# Minibinder design against archaeal A-type ATP synthase subunit F

Target, subunit F of an archaeal A-type ATP synthase: MSLEIAVIGDDDFTLGFKLAGVKKSFDIKKTGIREAIANKDIGILIANDKDVQALPPHMQEQVRNSVSPVAVVISEDGGAEENLRKLIKKSIGVDLKK

Starting binder: SSMSPEERLKELERILKGRALLAEATIEELERKEAKIKAIEKDDSLSDKEKAKKIKEIKKAIEKLKEALDWIEKTTEEAIKEYLN

This is the structural model for those sequences.
């Protein structure tokens, strides 16, 4: 069974995942998370935590409990970005800020 | 390629950032799904048939999450190899 991964968000959020190989994306301004989570052709839906937090609480719970697709919610807080830079430097010996 | 070294580095950084964030969130979701299975196993209000059905669906979700982690690792290795070449 092939895995279909999709991402929903604004252009800045989705670009990084598209560059990482996610082939299906939804523009949050055109498609809401409610509509995307109902899509039966998707195995995993990547969503931005800020967009999930903007939903009513019952919708947030529906997203967290979804199994088709499984929702994976990304937080973009600054600690995660700094940890990523350290990991990359450690893994390949290059400071990406150069 | 015609990309400047600075442009190549920023593209790699964006690719690796997306993969690392996705991997972290995928692992967290795996842990949540595993915990839910254990909670269902302990739920005396559910019949054995109800438990099996709920757990089967969650296990399918766990399989998808594990496939995603494998995909992330493979594509991350490829991206690093491309940068180093």
């Amino acid at each position: 069974m092939s895995l279909e991964i999709a991402v929903i968000g604004d252009d800045d959020f989705t670009l990084g995942f598209k560059l990482a190989g996610v082939k299906k994306s939804f523009d949050i301004k055109k498609t809401g998370i409610r509509e995307a989570i109902a899509n039966k052709d998707i195995g995993i839906l990547i969503a931005n935590d800020k967009d999930v937090q903007a939903l009513p609480p019952h919708m947030q719970e529906q997203v967290r409990n979804s199994v088709s697709p499984v929702a994976v919610v990304i937080s973009e807080d600054g600690g995660a970005e700094e940890n990523l830079r350290k990991l990359i430097k450690k893994s390949i010996g290059v400071d990406l800020k150069k | 390629s015609s990309m400047s070294p600075e442009e190549r580095l920023k593209e790699l950084e964006r690719i690796l950032k997306g993969r690392a964030l996705l991997a972290e969130a995928t692992i967290e979701e795996l842990e949540r799904k595993e915990a839910k299975i254990k909670a269902i196993e302990k739920d005396d209000s559910l019949s054995d048939k109800e438990k099996a059905k709920k757990i089967k669906e969650i296990k399918k979700a766990i399989e998808k999450l594990k496939e995603a982690l494998d995909w992330i690792e493979k594509t991350t290795e490829e991206a690093i190899k491309e940068y180093l070449n």

The binding outcomes here come from evaluating the interfaces of predicted structures, so both are computed rather than measured.

## Helix 1 and the target surfaces at F17 and I74

The first variant carries G18→I in binder helix 1, where the glycine only grazes target F17. Predicted affinity is higher, and this variant becomes the parent sequence. I18 rests against target G16, F17 and A20, although binder R14, I15 and K17 each give up a contact. The branched hydrocarbon probably fills space that glycine leaves empty over a nonpolar patch.

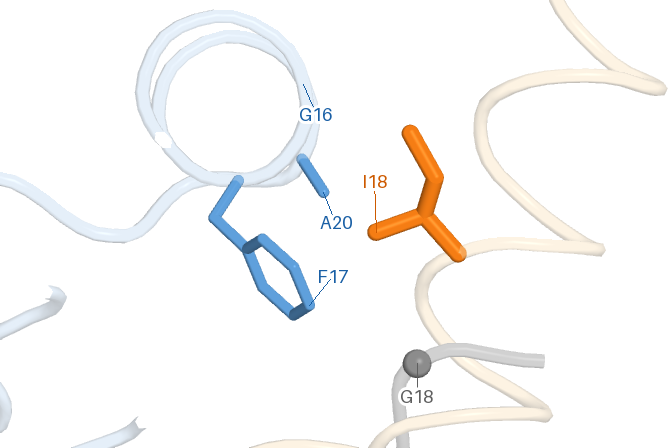
G18→I beside target G16, F17 and A20, with the old residue in gray, the new one in orange and the target's residues in blue. Only one of the repeated predictions is pictured each time, with dashes for its possible hydrogen bonds; only those that persist from model to model count as bonds in the text.

A25→L replaces a small binder residue that sits against target I74. By the model, this variant is much less likely to bind than the parent sequence, which is kept. Leucine still meets I74, but the binder shifts and its K33 loses a hydrogen bond to the backbone of target S66. There seems to be too little room for the larger side chain.

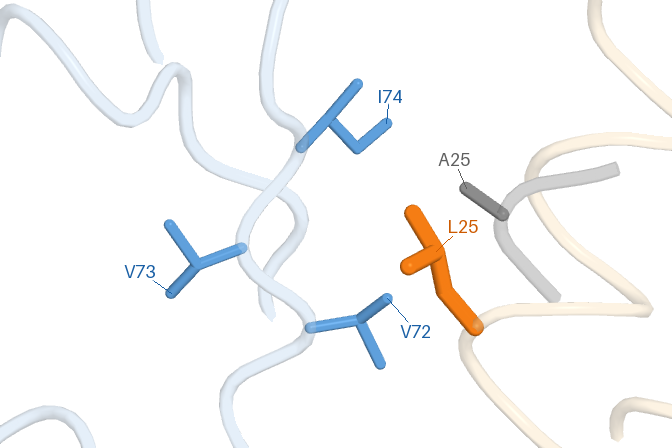
A25→L with target V72, V73 and I74.

The next variant combines I18→N and I27→S. Binder I18 covers target G16, F17 and A20, while I27 has no lasting contact. The pair is predicted to be neutral, so both isoleucines stay. N18 lies against G16 and F17 and hydrogen bonds to the G16 backbone, and S27 finds no steady partner. That bond, along with added packing by binder I15 and L21, may offset the lost hydrocarbon.

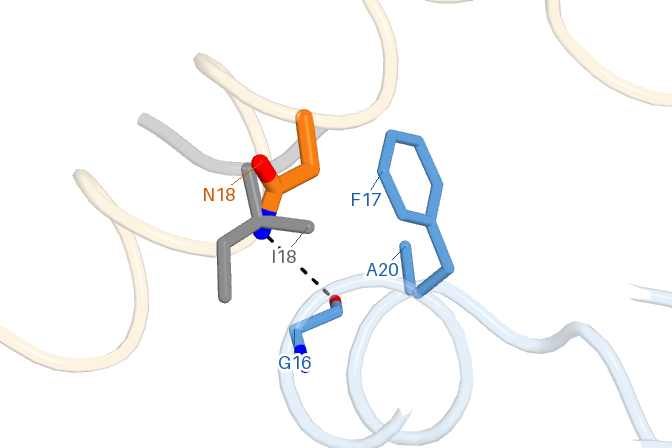
I18→N with target G16, F17 and A20.

## The target turn at A20 and G21

R19→Y replaces a binder arginine that leans on target A20 and hydrogen bonds to its backbone. The replacement is predicted to be beneficial and joins the parent sequence. Tyrosine keeps both interactions, while binder E13 gains contact with target L96 and binder A68 with target I44. An uncharged ring may suit this nonpolar spot better than arginine, though the unchanged local contacts do not settle the reason.

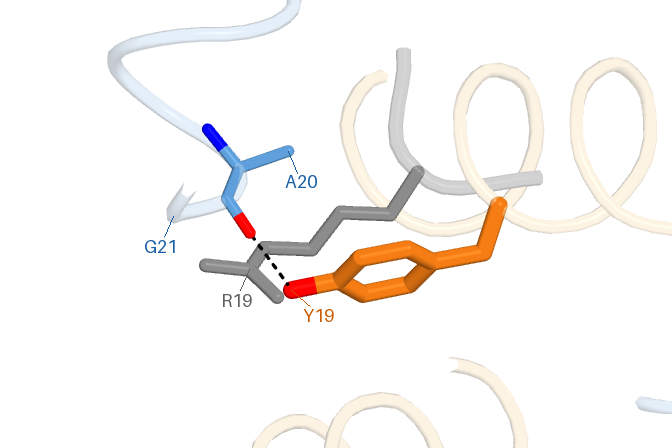
R19→Y beside target A20 and G21.

In binder helix 2, W71→E replaces a tryptophan lying across target I5 and G21. Predicted affinity is far lower, and W71 is retained. The glutamate makes no stable contact with the target. A short, charged side chain is presumably a poor substitute for the broad indole ring that covers this nonpolar surface.

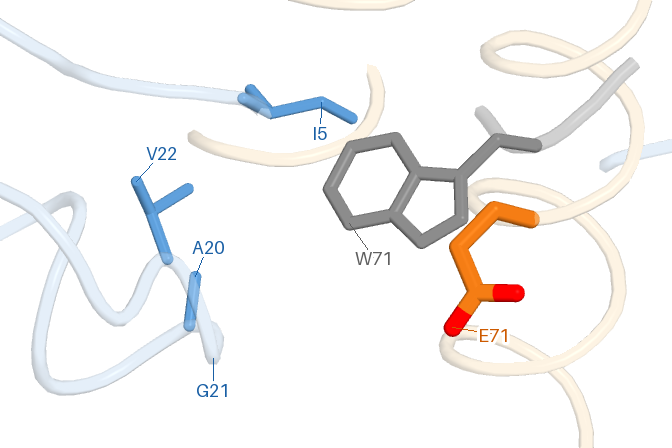
W71→E with target I5, A20, G21 and V22.

## Target R64 to A71 and the neighboring L3 patch

E29→K reverses the charge of a binder residue that lightly brushes target R64, V70 and A71. The replacement is predicted to be strongly deleterious and is dropped. K29 hydrogen bonds to the backbones of R64 and A71, but binder K33 loses its bonds to the backbones of target R64 and S66. Extra positive charge near both K33 and R64 may unsettle this region, outweighing the new bonds.

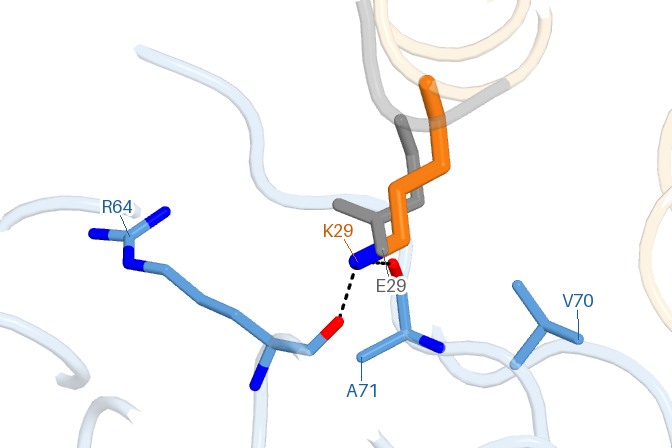
E29→K with target R64, V70 and A71.

E29→P changes the same loosely engaged glutamate, together with E57→Q, whose original side chain just reaches target V67. Predicted affinity is about the same, and the parent sequence stands. P29 and Q57 remain marginal contacts. Binder R32 gains a salt bridge to target E61 and a hydrogen bond to target N65, and binder T26 meets target V72, while binder A68 leaves target I44. Neither glutamate appears essential, although these gains could mask a cost of placing proline in a helix.

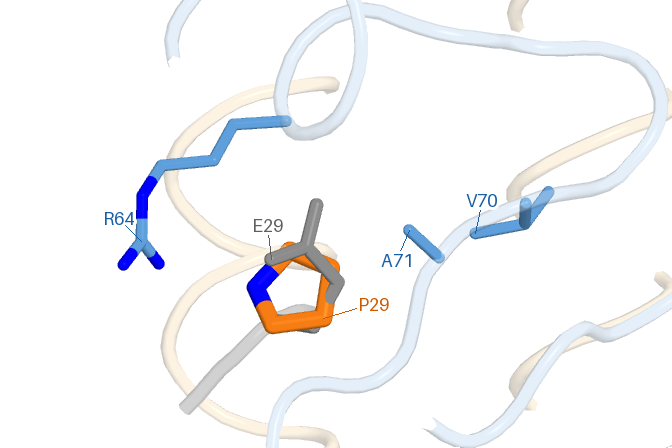
E29→P beside target R64, V70 and A71.

K64→H replaces a binder lysine lying along target L3 and G43. The model finds the binder about as likely to bind as before, so lysine stays. Histidine keeps both contacts and adds target I44. Elsewhere, binder E29 settles onto target V70 and binder E13 loses target L96. The site seems to use the side chain's packing surface more than its charge.

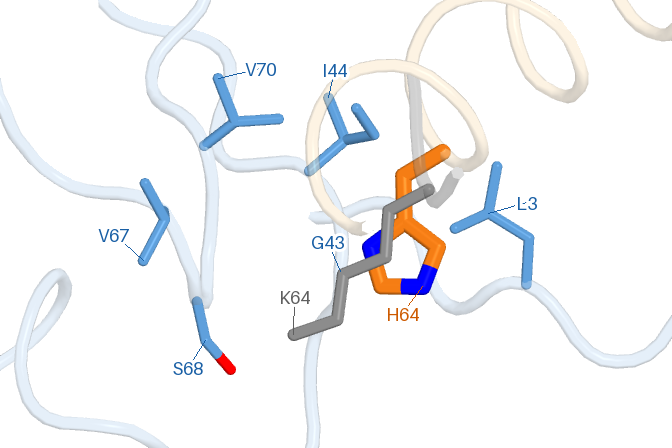
K64→H with target L3, G43, I44, V67, S68 and V70.

## The target helix at L84 and the strand at I74

A20→I and R32→D come together in helix 1. Binder A20 touches target L84, and binder R32 lies against target R64 and hydrogen bonds to its backbone. The combination is predicted to be neutral and is not carried forward. I20 reaches target A80, N83, L84 and L87, and binder L12, L16 and E24 gain contacts nearby, but D32 has no steady partner. A gain at one site may cancel a loss at the other, though neither replacement is tested alone.

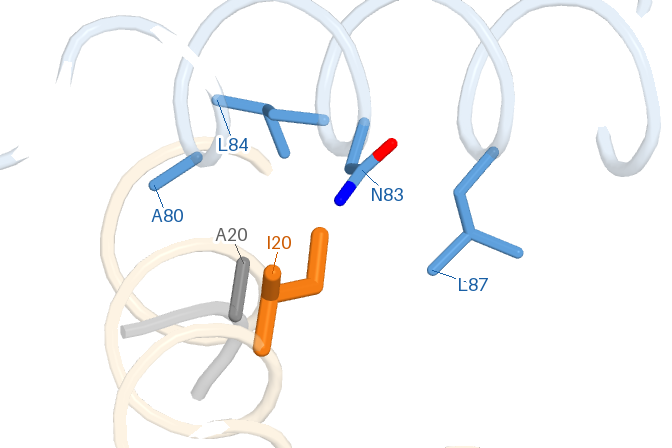
A20→I with target A80, N83, L84 and L87.

A25→V puts a branched side chain in place of the binder alanine facing target I74. Predicted affinity falls sharply, and alanine stays. Valine touches target V72 as well as I74, yet binder K33 again loses its bond to target S66. As with leucine, extra bulk here probably keeps the helix from seating closely.

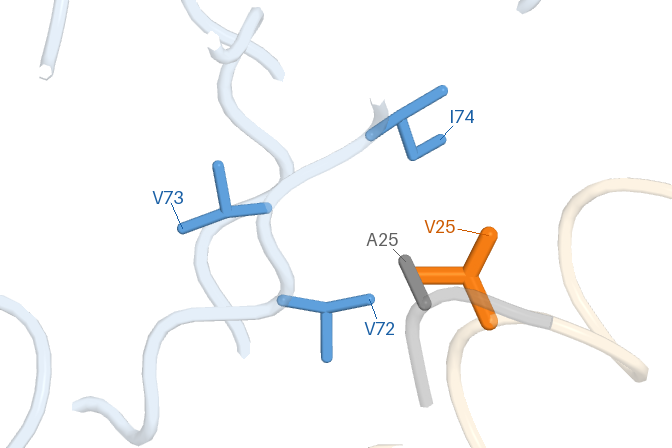
A25→V beside target V72, V73 and I74.

## The hydrophobic center and its rim

In helix 2, E67→V replaces a glutamate that skims target M1 and L3. The model sees little change in the likelihood of binding, and E67 remains. Valine makes fuller contact with L3, but a small nonpolar contact at this edge apparently adds little.

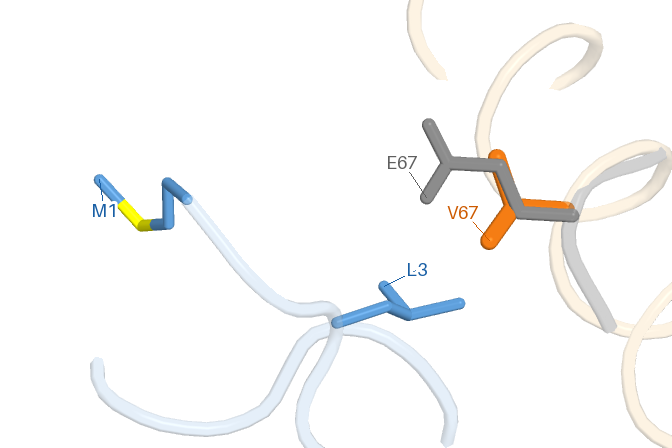
E67→V with target M1 and L3.

Another variant pairs E13→G with L22→K. Binder E13 touches target L96, while binder L22 nestles among target F17, I46 and I74. This variant is far less likely to bind, by the model, and is set aside. The binder cannot be placed reliably, so its contacts are unknown. Burying a lysine among hydrophobic residues is a plausible cause, but glycine may also weaken the helix, and the two effects cannot be separated.

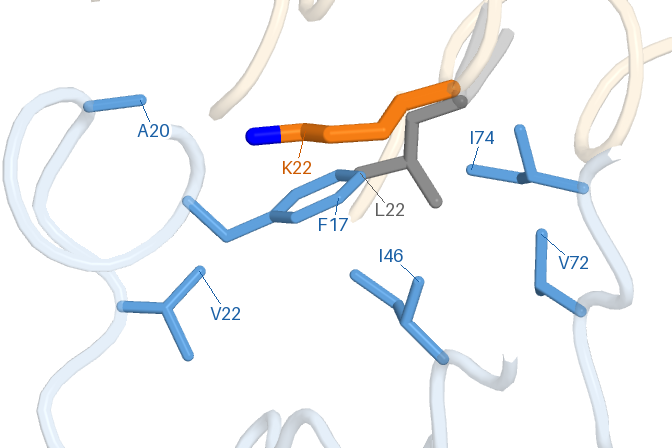
L22→K with target F17, A20, V22, I46, V72 and I74.

K64→Y puts a phenol ring where the binder lysine meets target L3 and G43. Predicted affinity is essentially unchanged, and the parent sequence is kept. Like histidine, tyrosine retains those contacts and adds target I44. Binder A68 loses I44, while binder A61 gains target V70. Position 64 appears to tolerate quite different large side chains.

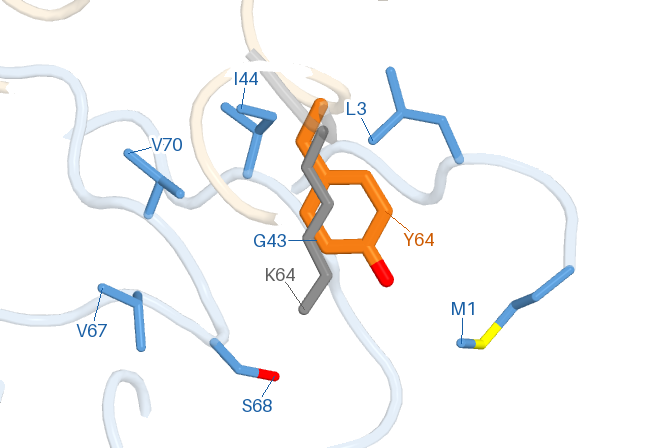
K64→Y with target M1, L3, G43, I44, V67, S68 and V70.

L12→M and A61→V alter one residue in each binder helix. L12 has only a glancing contact with target I92, and A61 sits on target V67. Together they are predicted to be highly deleterious, so neither is kept. M12 has no consistent contact, and V61 touches target V67 and V70. Binder E13 loses target L96, and binder K33 loses its bond to target S66. Crowding at position 61 could be responsible, but a cost from methionine cannot be excluded.

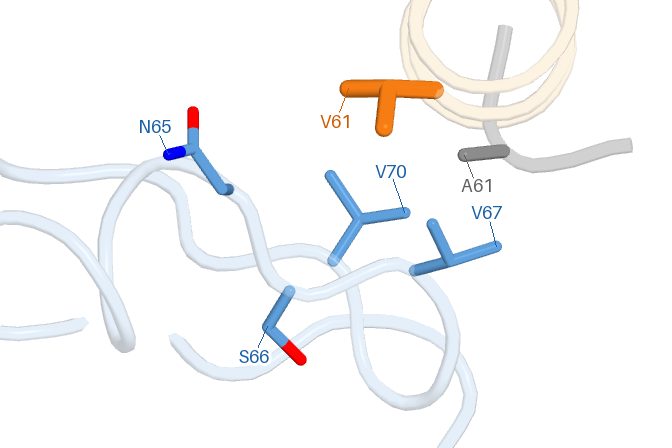
A61→V beside target N65, S66, V67 and V70.

E24→K and E29→Q replace two glutamates in binder helix 1. E24 rests on target A80, while E29 only grazes target R64, V70 and A71. The pair is predicted to be neutral, and both glutamates stay. K24 forms a salt bridge with target D77, and Q29 lies against V70 and hydrogen bonds to the R64 and A71 backbones. Binder R32 gains a bond to target N65, and binder A68 loses target I44. The new polar contacts may only repay the cost of shedding water. Unlike lysine at position 29, glutamine leaves the bonds of binder K33 intact, which fits the idea that positive charge is the difficulty there.

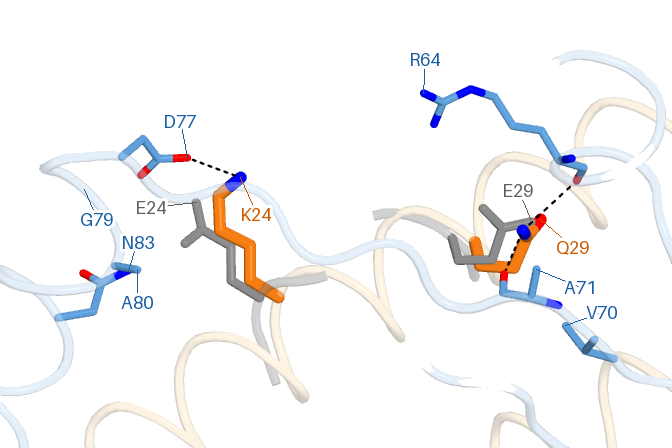
E24→K and E29→Q with target R64, V70, A71, D77, G79, A80 and N83.

L16→W and A61→L enlarge two binder residues, the first lying against target L84 and I88 and the second against target V67. Predicted affinity is much lower, and the parent sequence stays as it is. No trustworthy bound arrangement emerges to explain the result. Either side chain may be too large for its site. A size limit at position 61 would fit the valine variant too, but neither variant isolates it.

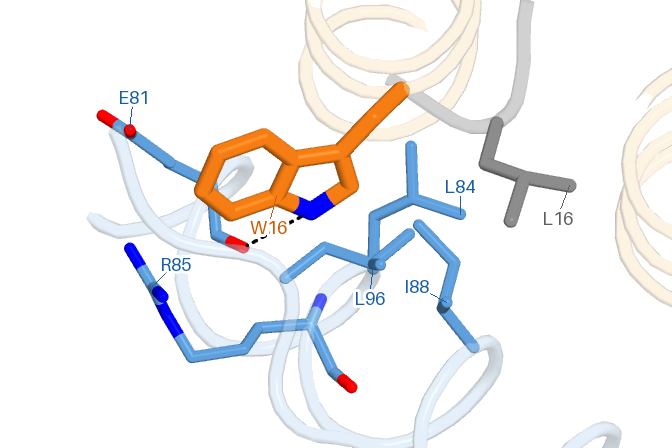
L16→W with target E81, L84, R85, I88 and L96.

L22→F comes with T75→S. Binder L22 sits among target F17, I46 and I74, and binder T75 just brushes target A20. By the model, this variant is more likely to bind, and both replacements enter the parent sequence. F22 keeps F17 and I46, gives up I74 and reaches target I5, I44 and V72, while S75 has no lasting contact. The aromatic ring plausibly fills this hydrophobic pocket more fully, although its contribution cannot be separated from that of serine.

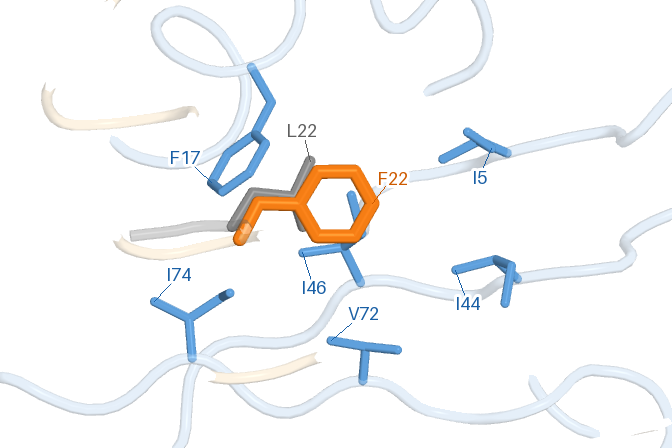
L22→F among target I5, F17, I44, I46, V72 and I74.

## The whole interface

The best design overall carries G18→I, R19→Y, L22→F and T75→S. Its predicted affinity is far higher than that of the starting binder, and its interface is modelled with confidence.

Final binder: SSMSPEERLKELERILKIYALFAEATIEELERKEAKIKAIEKDDSLSDKEKAKKIKEIKKAIEKLKEALDWIEKSTEEAIKEYLN

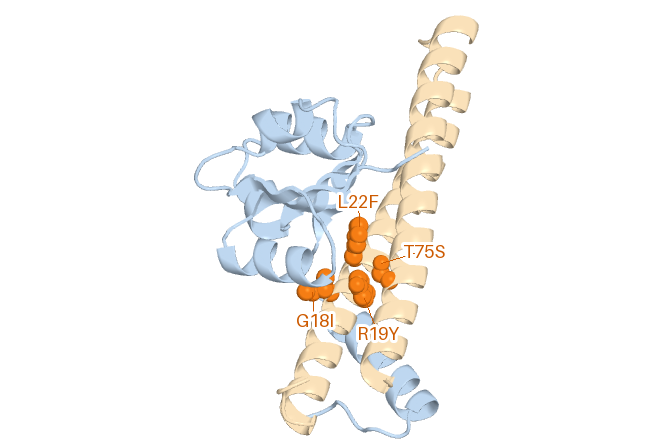
The final complex, with the target in pale blue, the binder in pale orange and the side chains that differ from the start as orange spheres.

The predictions favor a binder that covers the target's nonpolar surface around I5, F17, A20 and I46, chiefly through binder positions 18, 19, 22 and 71. Position 18 does better with isoleucine than glycine, and asparagine may also serve. Position 19 favors tyrosine over arginine against target A20. Position 22 suits a large hydrophobic side chain, phenylalanine in the best design, and position 71 suits tryptophan. Glutamate at 71 is best avoided, as is, probably, lysine at 22.

Around this center, the predictions favor a close fit. Binder position 25 should stay as small as alanine against target I74. Alanine at 61 and leucine at 12 and 16 are the safer choices, though that evidence comes from paired replacements. Position 29 accepts glutamate and, in paired variants, glutamine or proline, but not lysine. The hydrogen bonds from binder K33 to the backbones of target R64 and S66 appear worth preserving, since the S66 bond disappears in several variants with much lower predicted affinity. Binder positions 64 and 67 are more permissive, but added contacts there bring no predicted gain.